Side-chain edits in a minibinder against Streptomyces SsgA

A histidine on a helix, with a glutamine beside it and leucines close by, was the most distinctive residue of this binding site. It belonged to an SsgA family regulator of sporulation and cell division from Streptomyces, the target of a 71-residue minibinder. All structures and binding effects described here were computed, and would need experiments to confirm them.

Target sequence: MSPDSDRQLEGITRGFVTRSDGERERCDIMLKYSTDDPLVVSLIVSRPRHGSTGWLISRDLLSAGLTGTAGIGDITVEPVAEQSKKLRVLLRIRNKVGEAHIHIDHQALLLYLQRSHAMMPFGSEAQTRQADAELDQLLDEDQDPPVAR

Starting binder sequence: MSKKLKEIQKMIDQIEKDIKEGVYDALLFLMALKQFFKRLEAAKDEKEQEKILLIAKLFFEKYEEAKENAQ

Modelled complex:
Amino acid sequence: MSPDSDRQLEGITRGFVTRSDGERERCDIMLKYSTDDPLVVSLIVSRPRHGSTGWLISRDLLSAGLTGTAGIGDITVEPVAEQSKKLRVLLRIRNKVGEAHIHIDHQALLLYLQRSHAMMPFGSEAQTRQADAELDQLLDEDQDPPVAR
Amino acid sequence: MSKKLKEIQKMIDQIEKDIKEGVYDALLFLMALKQFFKRLEAAKDEKEQEKILLIAKLFFEKYEEAKENAQ
Repeated sequence: MSPDSDRQLEGITRGFVTRSDGERERCDIMLKYSTDDPLVVSLIVSRPRHGSTGWLISRDLLSAGLTGTAGIGDITVEPVAEQSKKLRVLLRIRNKVGEAHIHIDHQALLLYLQRSHAMMPFGSEAQTRQADAELDQLLDEDQDPPVAR
Repeated sequence: MSKKLKEIQKMIDQIEKDIKEGVYDALLFLMALKQFFKRLEAAKDEKEQEKILLIAKLFFEKYEEAKENAQ
């Protein structure tokens, strides 16, 4: 008995944030998607003893970033392969305060987006729901309009 | 068609076959491989082409693992 679960999708994975000194800080990555707001994914990054920070990121941008650099200006998404052949997605988010570099497991993000596609196929969002009420639920500001919403 | 593009095309062909036969719901994987194809086709130097192909191969390995685990 979860009719609301057919309209909402949550995913949790581990990732890391690259600090300004170049060191990696482990974090929990939570992804939230609702068919009520079908163009965006809520990304919430939680670090031990630092709380959490959230962004609204275009679902299309996240999907495009699985195969190459996608985005312009303040938000970019791209696949990165490490020497260990581990595949991740690098999300770079810049605002007036600074720039965040968030690394997410590539397979975890892909499978999450695939599940969201089963709920709301890519490209059908305008026909299924009006997207004129985008909510900007940022803990940090985003200066570039195409990707924050 | 270059040898690298043919390698990605083989991956696309396999996923299209899997979808047609109902083996695995792989539409997002197919969309991604078609993007890898386009990016490789547009790449101007060999180092960039090799990077794109490497990422596509790692991606396809994850597709095959996901398909096998769904059985």

In the starting model, the binder met the target with its second and third helices. From the second, Leu28 lay against target Gln114, Phe29 against Leu110, and Gln35, Phe36 and Arg39 gathered around target Thr67. From the third, Ile55 rested on target Pro79 and Leu87, Leu58 on Lys85, Phe59 on His106 and Leu110, and Lys62 on Gln107. Each mutant was made from the incumbent, meaning the best design up to that point, and was compared with it.

1. Swapping in F29H and F59W left the design a weaker predicted binder. Both binder phenylalanines had touched target Leu110, and Phe59 had also met His106. The mutant could not be placed reliably on the target, so its contacts were unknown. Histidine is more polar than phenylalanine and tryptophan is bulkier, and either change might have disturbed packing around the leucine. Neither edit was kept.

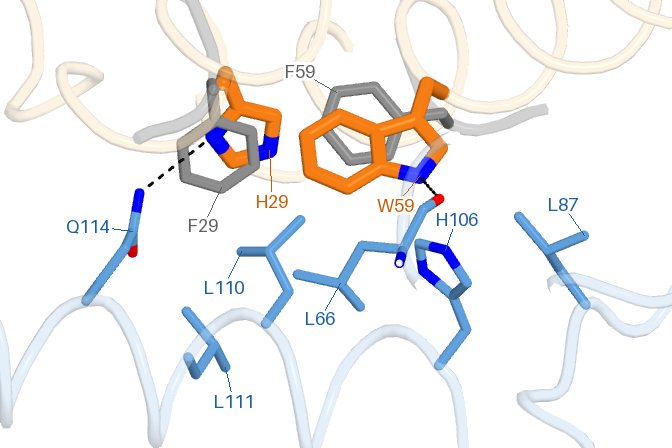
F29H and F59W near target Leu87, His106, Leu110 and Leu111, with old side chains in gray, new ones in orange and target residues in blue. Each close-up shows one of several predicted models, with close polar atoms joined by dashes; the discussion ignores those that don't recur across predictions.

2. Of the two, the incumbent and the mutant with F29V and L58F, the better predicted binder was the incumbent. Binder Phe29 had rested on target Leu110 and binder Leu58 on Lys85, while the mutant had no dependable pose. One edit shortened a hydrophobic side chain and the other enlarged one, so lost reach and crowding were both possible causes. The pair was dropped.

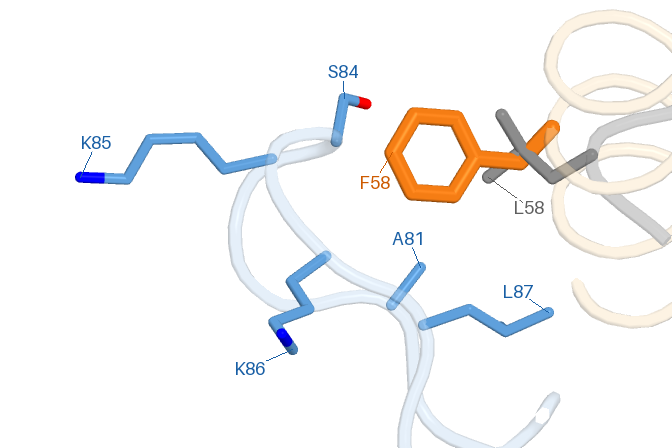
L58F beside target Ala81, Lys85 and Leu87.

3. Against the incumbent, the mutant with L27E and R39K roughly tied on predicted affinity. Binder Leu27 had made no consistent contact, whereas Arg39 had lain against target Thr67 and Gly68 and hydrogen-bonded to the backbone of Thr69. Lysine preserves a long, positively charged side chain, which may have made it tolerable, but the mutant's placement was too uncertain to explain the tie. The incumbent stayed.

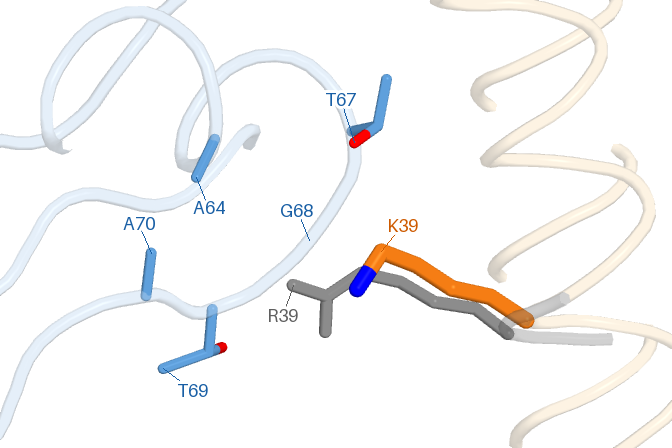
R39K beside target Thr67, Gly68 and Thr69.

4. Here F36T and L58E together lowered predicted binding. Binder Phe36 had leaned on target Thr67, and Leu58 on Lys85. A glutamate near a lysine might suggest a salt bridge, but no trustworthy pose emerged to support one. Both edits gave up nonpolar surface, a plausible cost that could not be assigned to either alone, and both were discarded.

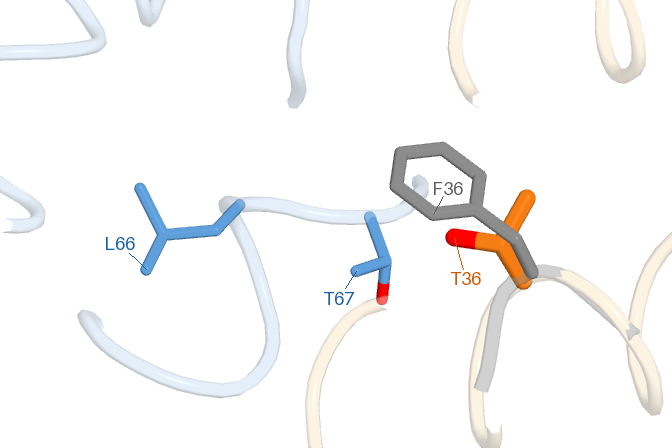
F36T near target Leu66 and Thr67, with the mutant laid onto the earlier design's pose.

5. As a result of L58K, predicted affinity toward the target was lost. Binder Leu58 had packed against Lys85 on a target strand, and the new lysine's contacts could not be established. A leucine can lie along the hydrocarbon stem of a lysine with no electrostatic penalty, whereas another lysine may have been repelled. Leu58 was retained.

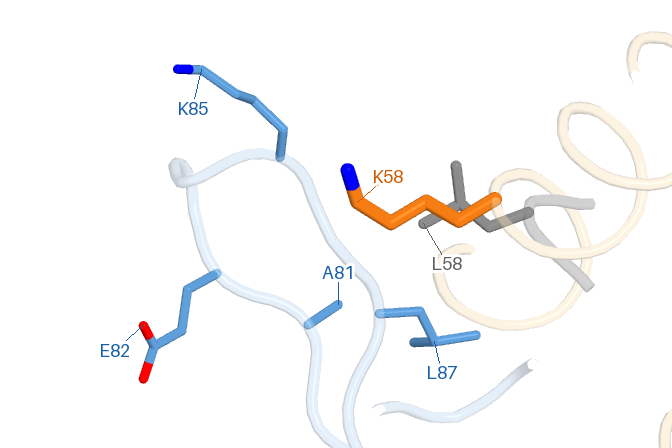
L58K near target Ala81, Glu82, Lys85 and Leu87.

6. Checked in silico, F29V with F36L looked like a downgrade. These rings on the binder's second helix had contacted target Leu110 and Thr67, respectively. Both replacements were still hydrophobic but smaller, which suggested that size or ring shape mattered at one position at least, although the mutant gave no clear pose in which to see it. The incumbent was unchanged.

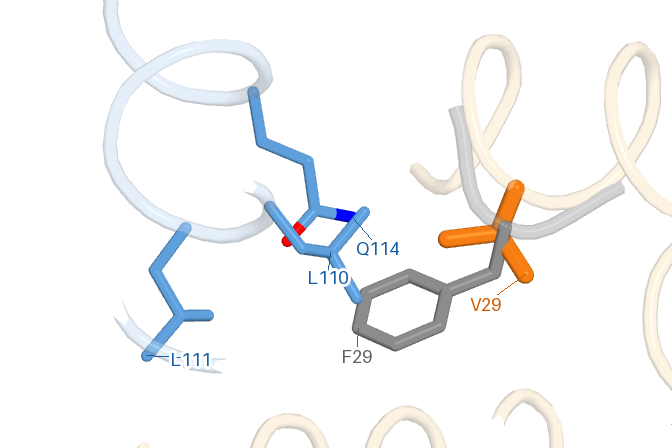
F29V near target Leu110, Leu111 and Gln114.

7. Swapping in R39Y made the design a weaker binder in the prediction. Binder Arg39 had reached past target Thr67 and Gly68 to hydrogen-bond with the backbone of Thr69. Where the tyrosine would sit remained unresolved, but its broad, rigid ring may have fitted this stretch less easily than a flexible or compact side chain. The edit was set aside.

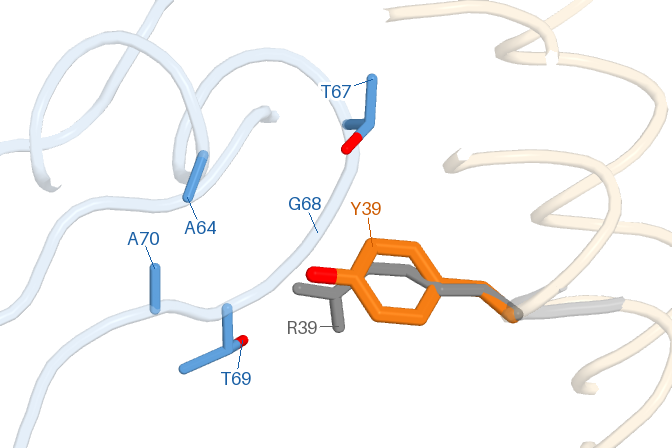
R39Y near target Thr67, Gly68 and Thr69, with the mutant overlaid on the earlier design's pose.

8. Between the incumbent and the F36Q mutant, the incumbent was computed to bind better, and it stayed. With only binder Phe36 changed, the loss could be traced to this position. The mutant's binding geometry was uncertain, but a flexible, polar glutamine was probably a poor substitute for the flat nonpolar face that had covered target Thr67.

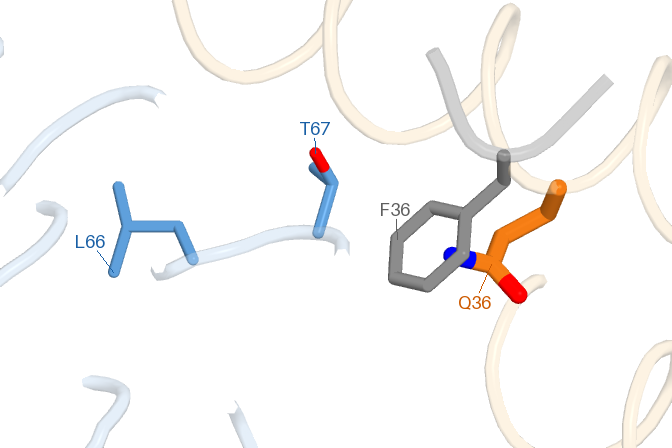
F36Q beside target Leu66 and Thr67.

9. Against the incumbent, the L58F mutant lost on modelled affinity. This separated the edit from F29V, its partner in mutant 2, and showed that it was unfavorable by itself. No reliable contacts were available to compare with those of binder Leu58 on target Lys85. Since phenylalanine is also hydrophobic, shape or bulk was the likelier problem, and leucine remained.

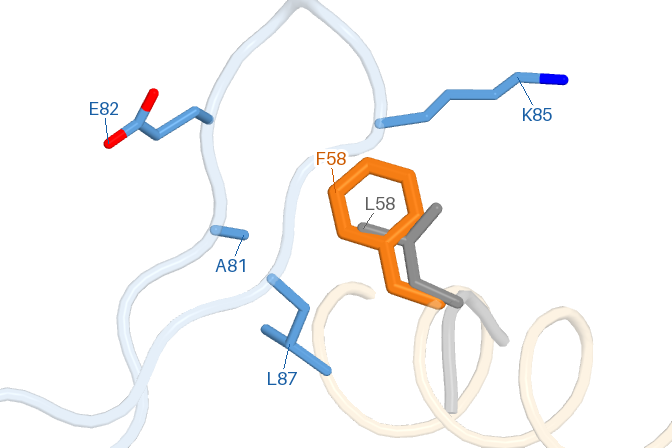
L58F near target Ala81, Glu82, Lys85 and Leu87.

10. Here F59L reduced computed binding and was not adopted. Binder Phe59 had spanned target His106 and Leu110, which lie a helical turn apart. Leucine kept the nonpolar character with less reach, so this incumbent may have depended on the ring's contacts. The mutant could not be positioned well enough to check.

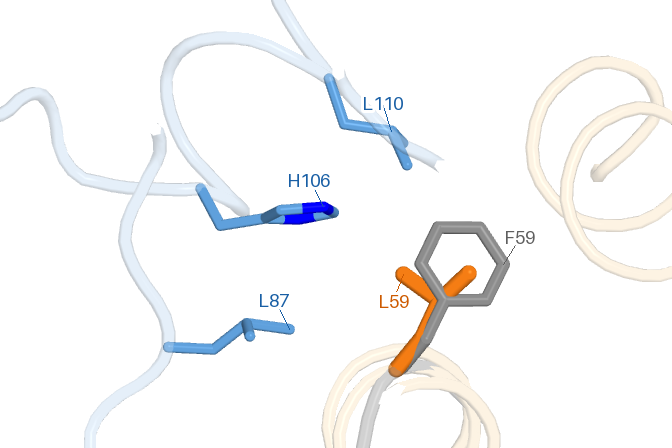
F59L beside target Leu87, His106 and Leu110.

11. As a result of F59Q and A66Q, expected affinity fell. In the binder's third helix, Phe59 had packed against target His106 and Leu110, while Ala66 had only grazed Gln107. The glutamines removed a ring at one place and added polar bulk at the other. Without a settled pose, their effects could not be separated, and neither was carried forward.

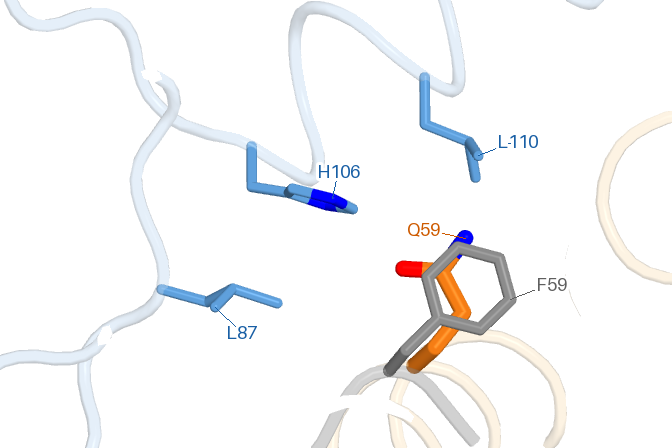
F59Q near target Leu87, His106 and Leu110.

12. Assessed in silico, L58Y looked like a step down in binding. It replaced the binder leucine on target Lys85 with a hydroxyl-bearing ring whose contacts were left undetermined. Together with L58F, the result suggested that an aromatic side chain was a poor fit against the target's strands, with or without a polar tip. Leu58 stayed.

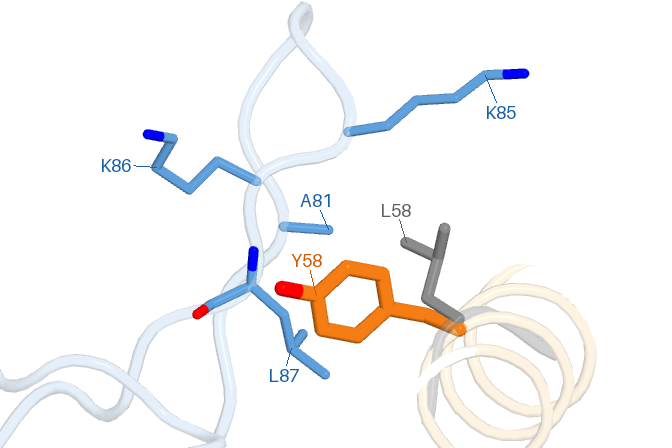
L58Y near target Ala81, Lys85 and Leu87, with the mutant superimposed on the earlier design's pose.

13. Swapping in F59T left a weaker predicted binder, so the incumbent held. Threonine is short and partly polar, and could hardly cover target His106 and Leu110 as binder Phe59 had done. No convincing pose was obtained, but the outcome agreed with F59L in suggesting that this incumbent relied on the ring.

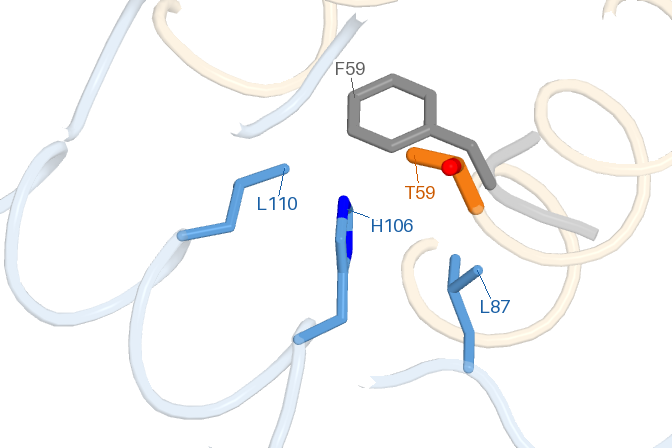
F59T beside target Leu87, His106 and Leu110.

14. Of the two, the incumbent and the K62E mutant, the better predicted binder was the mutant, by a wide margin. Binder Lys62 had simply rested against target Gln107. Glu62 packed against target Leu87, His106 and Gln107, hydrogen-bonded to His106 and made a backbone hydrogen bond with Gln107. A carboxylate can accept a hydrogen bond from a histidine ring, which a charged lysine cannot, and this probably helped to seat the helix. Farther away, binder Leu28 gained contact with target His117, and binder Leu54 with Ala81 and Ser84. The mutant became the incumbent.

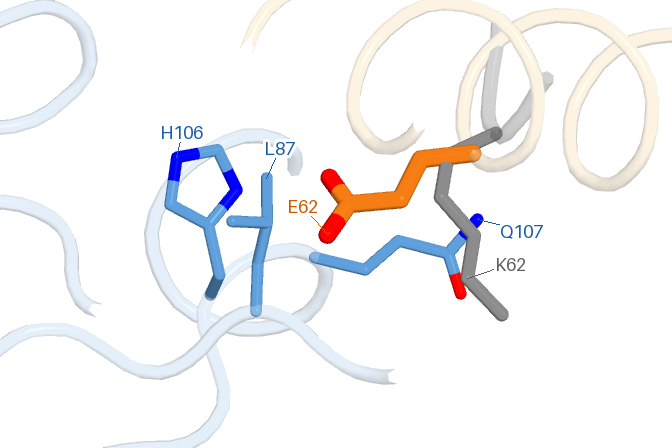
K62E beside target Leu87, His106 and Gln107.

15. Against the new incumbent, the L58A mutant lost heavily on predicted affinity. Binder Leu58 had by now been nestled among target Ala81, Lys85 and Leu87, whereas Ala58 reached only Leu87. The lone methyl group apparently left empty a space that the branched leucine had filled. The edit was rejected.

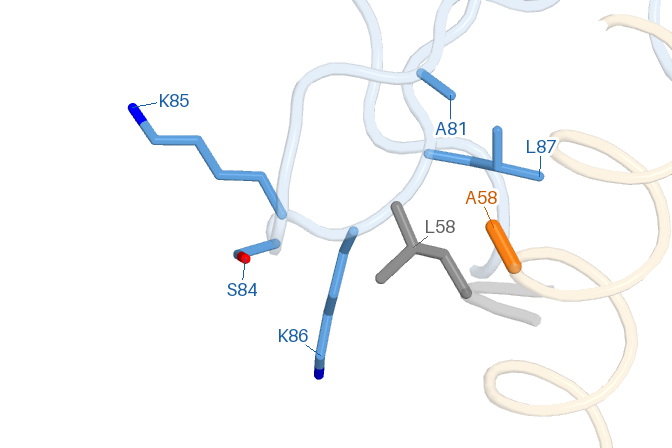
L58A near target Ala81, Lys85 and Leu87.

16. Here Q35T and R39N together raised predicted binding. Binder Thr35 kept the contact that Gln35 had made with target Thr67. Binder Arg39, in this incumbent, had packed against Thr67 and Gly68 and hydrogen-bonded to the Thr67 backbone, yet Asn39 merely brushed Thr67. The contacts therefore did not explain the gain. Shorter side chains may have given up less freedom on binding, but neither edit could be credited alone. Both joined K62E in the incumbent.

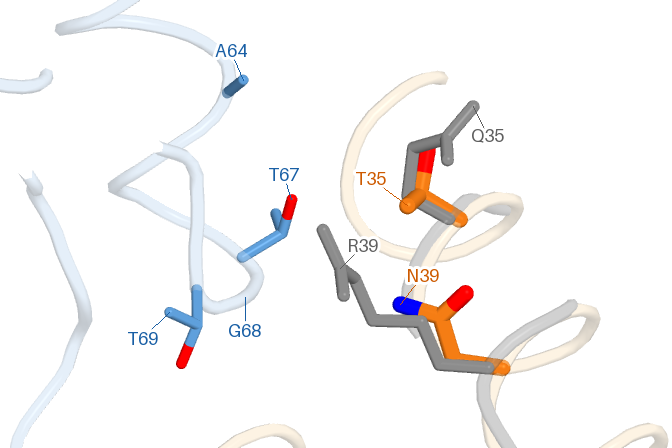
Q35T and R39N near target Thr67, Gly68 and Thr69.

17. As a result of F59T, predicted affinity was gained, and the edit was kept. Binder Thr59 held on to target His106 but gave up the ring's contact with Leu110. Meanwhile binder Leu27 gained a backbone hydrogen bond with target Gln114 and contact with His117, and binder Leu28 reached Leu113. The same edit had been unfavorable in mutant 13, before K62E, Q35T and R39N were present. Perhaps, with Glu62 engaging His106, the ring was no longer needed and a smaller residue let the second helix settle closer.

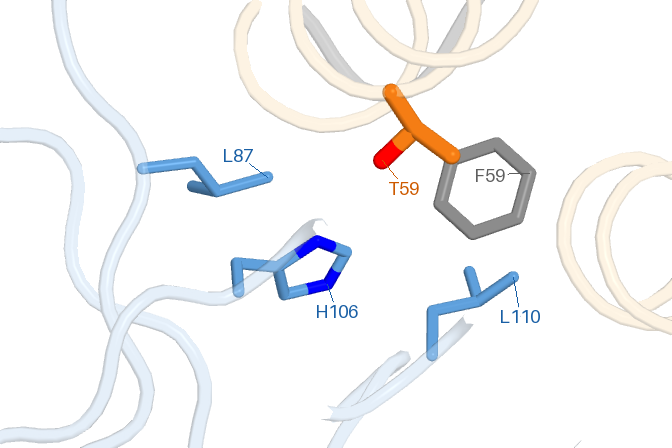
F59T beside target Leu87, His106 and Leu110.

The best design overall was mutant 17, which carried Q35T, R39N, F59T and K62E. It was predicted to bind far better than the start, and its interface was modelled with confidence.

Final binder sequence: MSKKLKEIQKMIDQIEKDIKEGVYDALLFLMALKTFFKNLEAAKDEKEQEKILLIAKLTFEEYEEAKENAQ

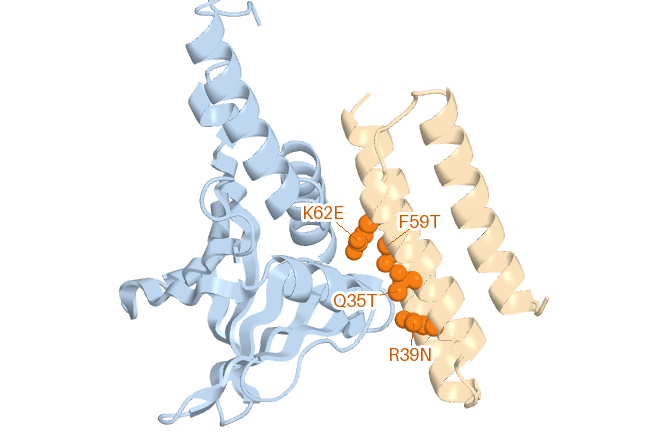
The whole final complex, with the target in pale blue, the binder in pale orange and the side chains from Q35T, R39N, F59T and K62E as orange spheres.

For this target, the predictions most clearly favored a glutamate at binder position 62, hydrogen-bonded to target His106, and a leucine at position 58, against target Lys85 and Leu87. Alanine, lysine and aromatic rings all fared worse at 58, as did glutamate in a paired edit. Phenylalanine was preferred at binder position 36, over target Thr67. It also seemed worth keeping at 29, against target Leu110 and Leu111, although that position was never edited alone.

Other binder residues supported the modelled interface without being varied. Leu28 sat among target Leu110, Leu113, Gln114, His117 and Phe122, Asp25 made a backbone hydrogen bond with target Gln114, and Leu54 and Ile55 together covered target Pro79, Ala81, Ser84 and Leu87.

Near target Thr67, the predictions favored the compact polar pair of Thr35 and Asn39 on the binder, and disfavored tyrosine at 39. At binder position 59 they preferred phenylalanine in the starting design and threonine once the other retained edits were in place, so that choice depended on the rest of the binder. Overall, they favored a hydrogen-bond acceptor for target His106, backed by well-fitted nonpolar side chains on the target's helix and strands.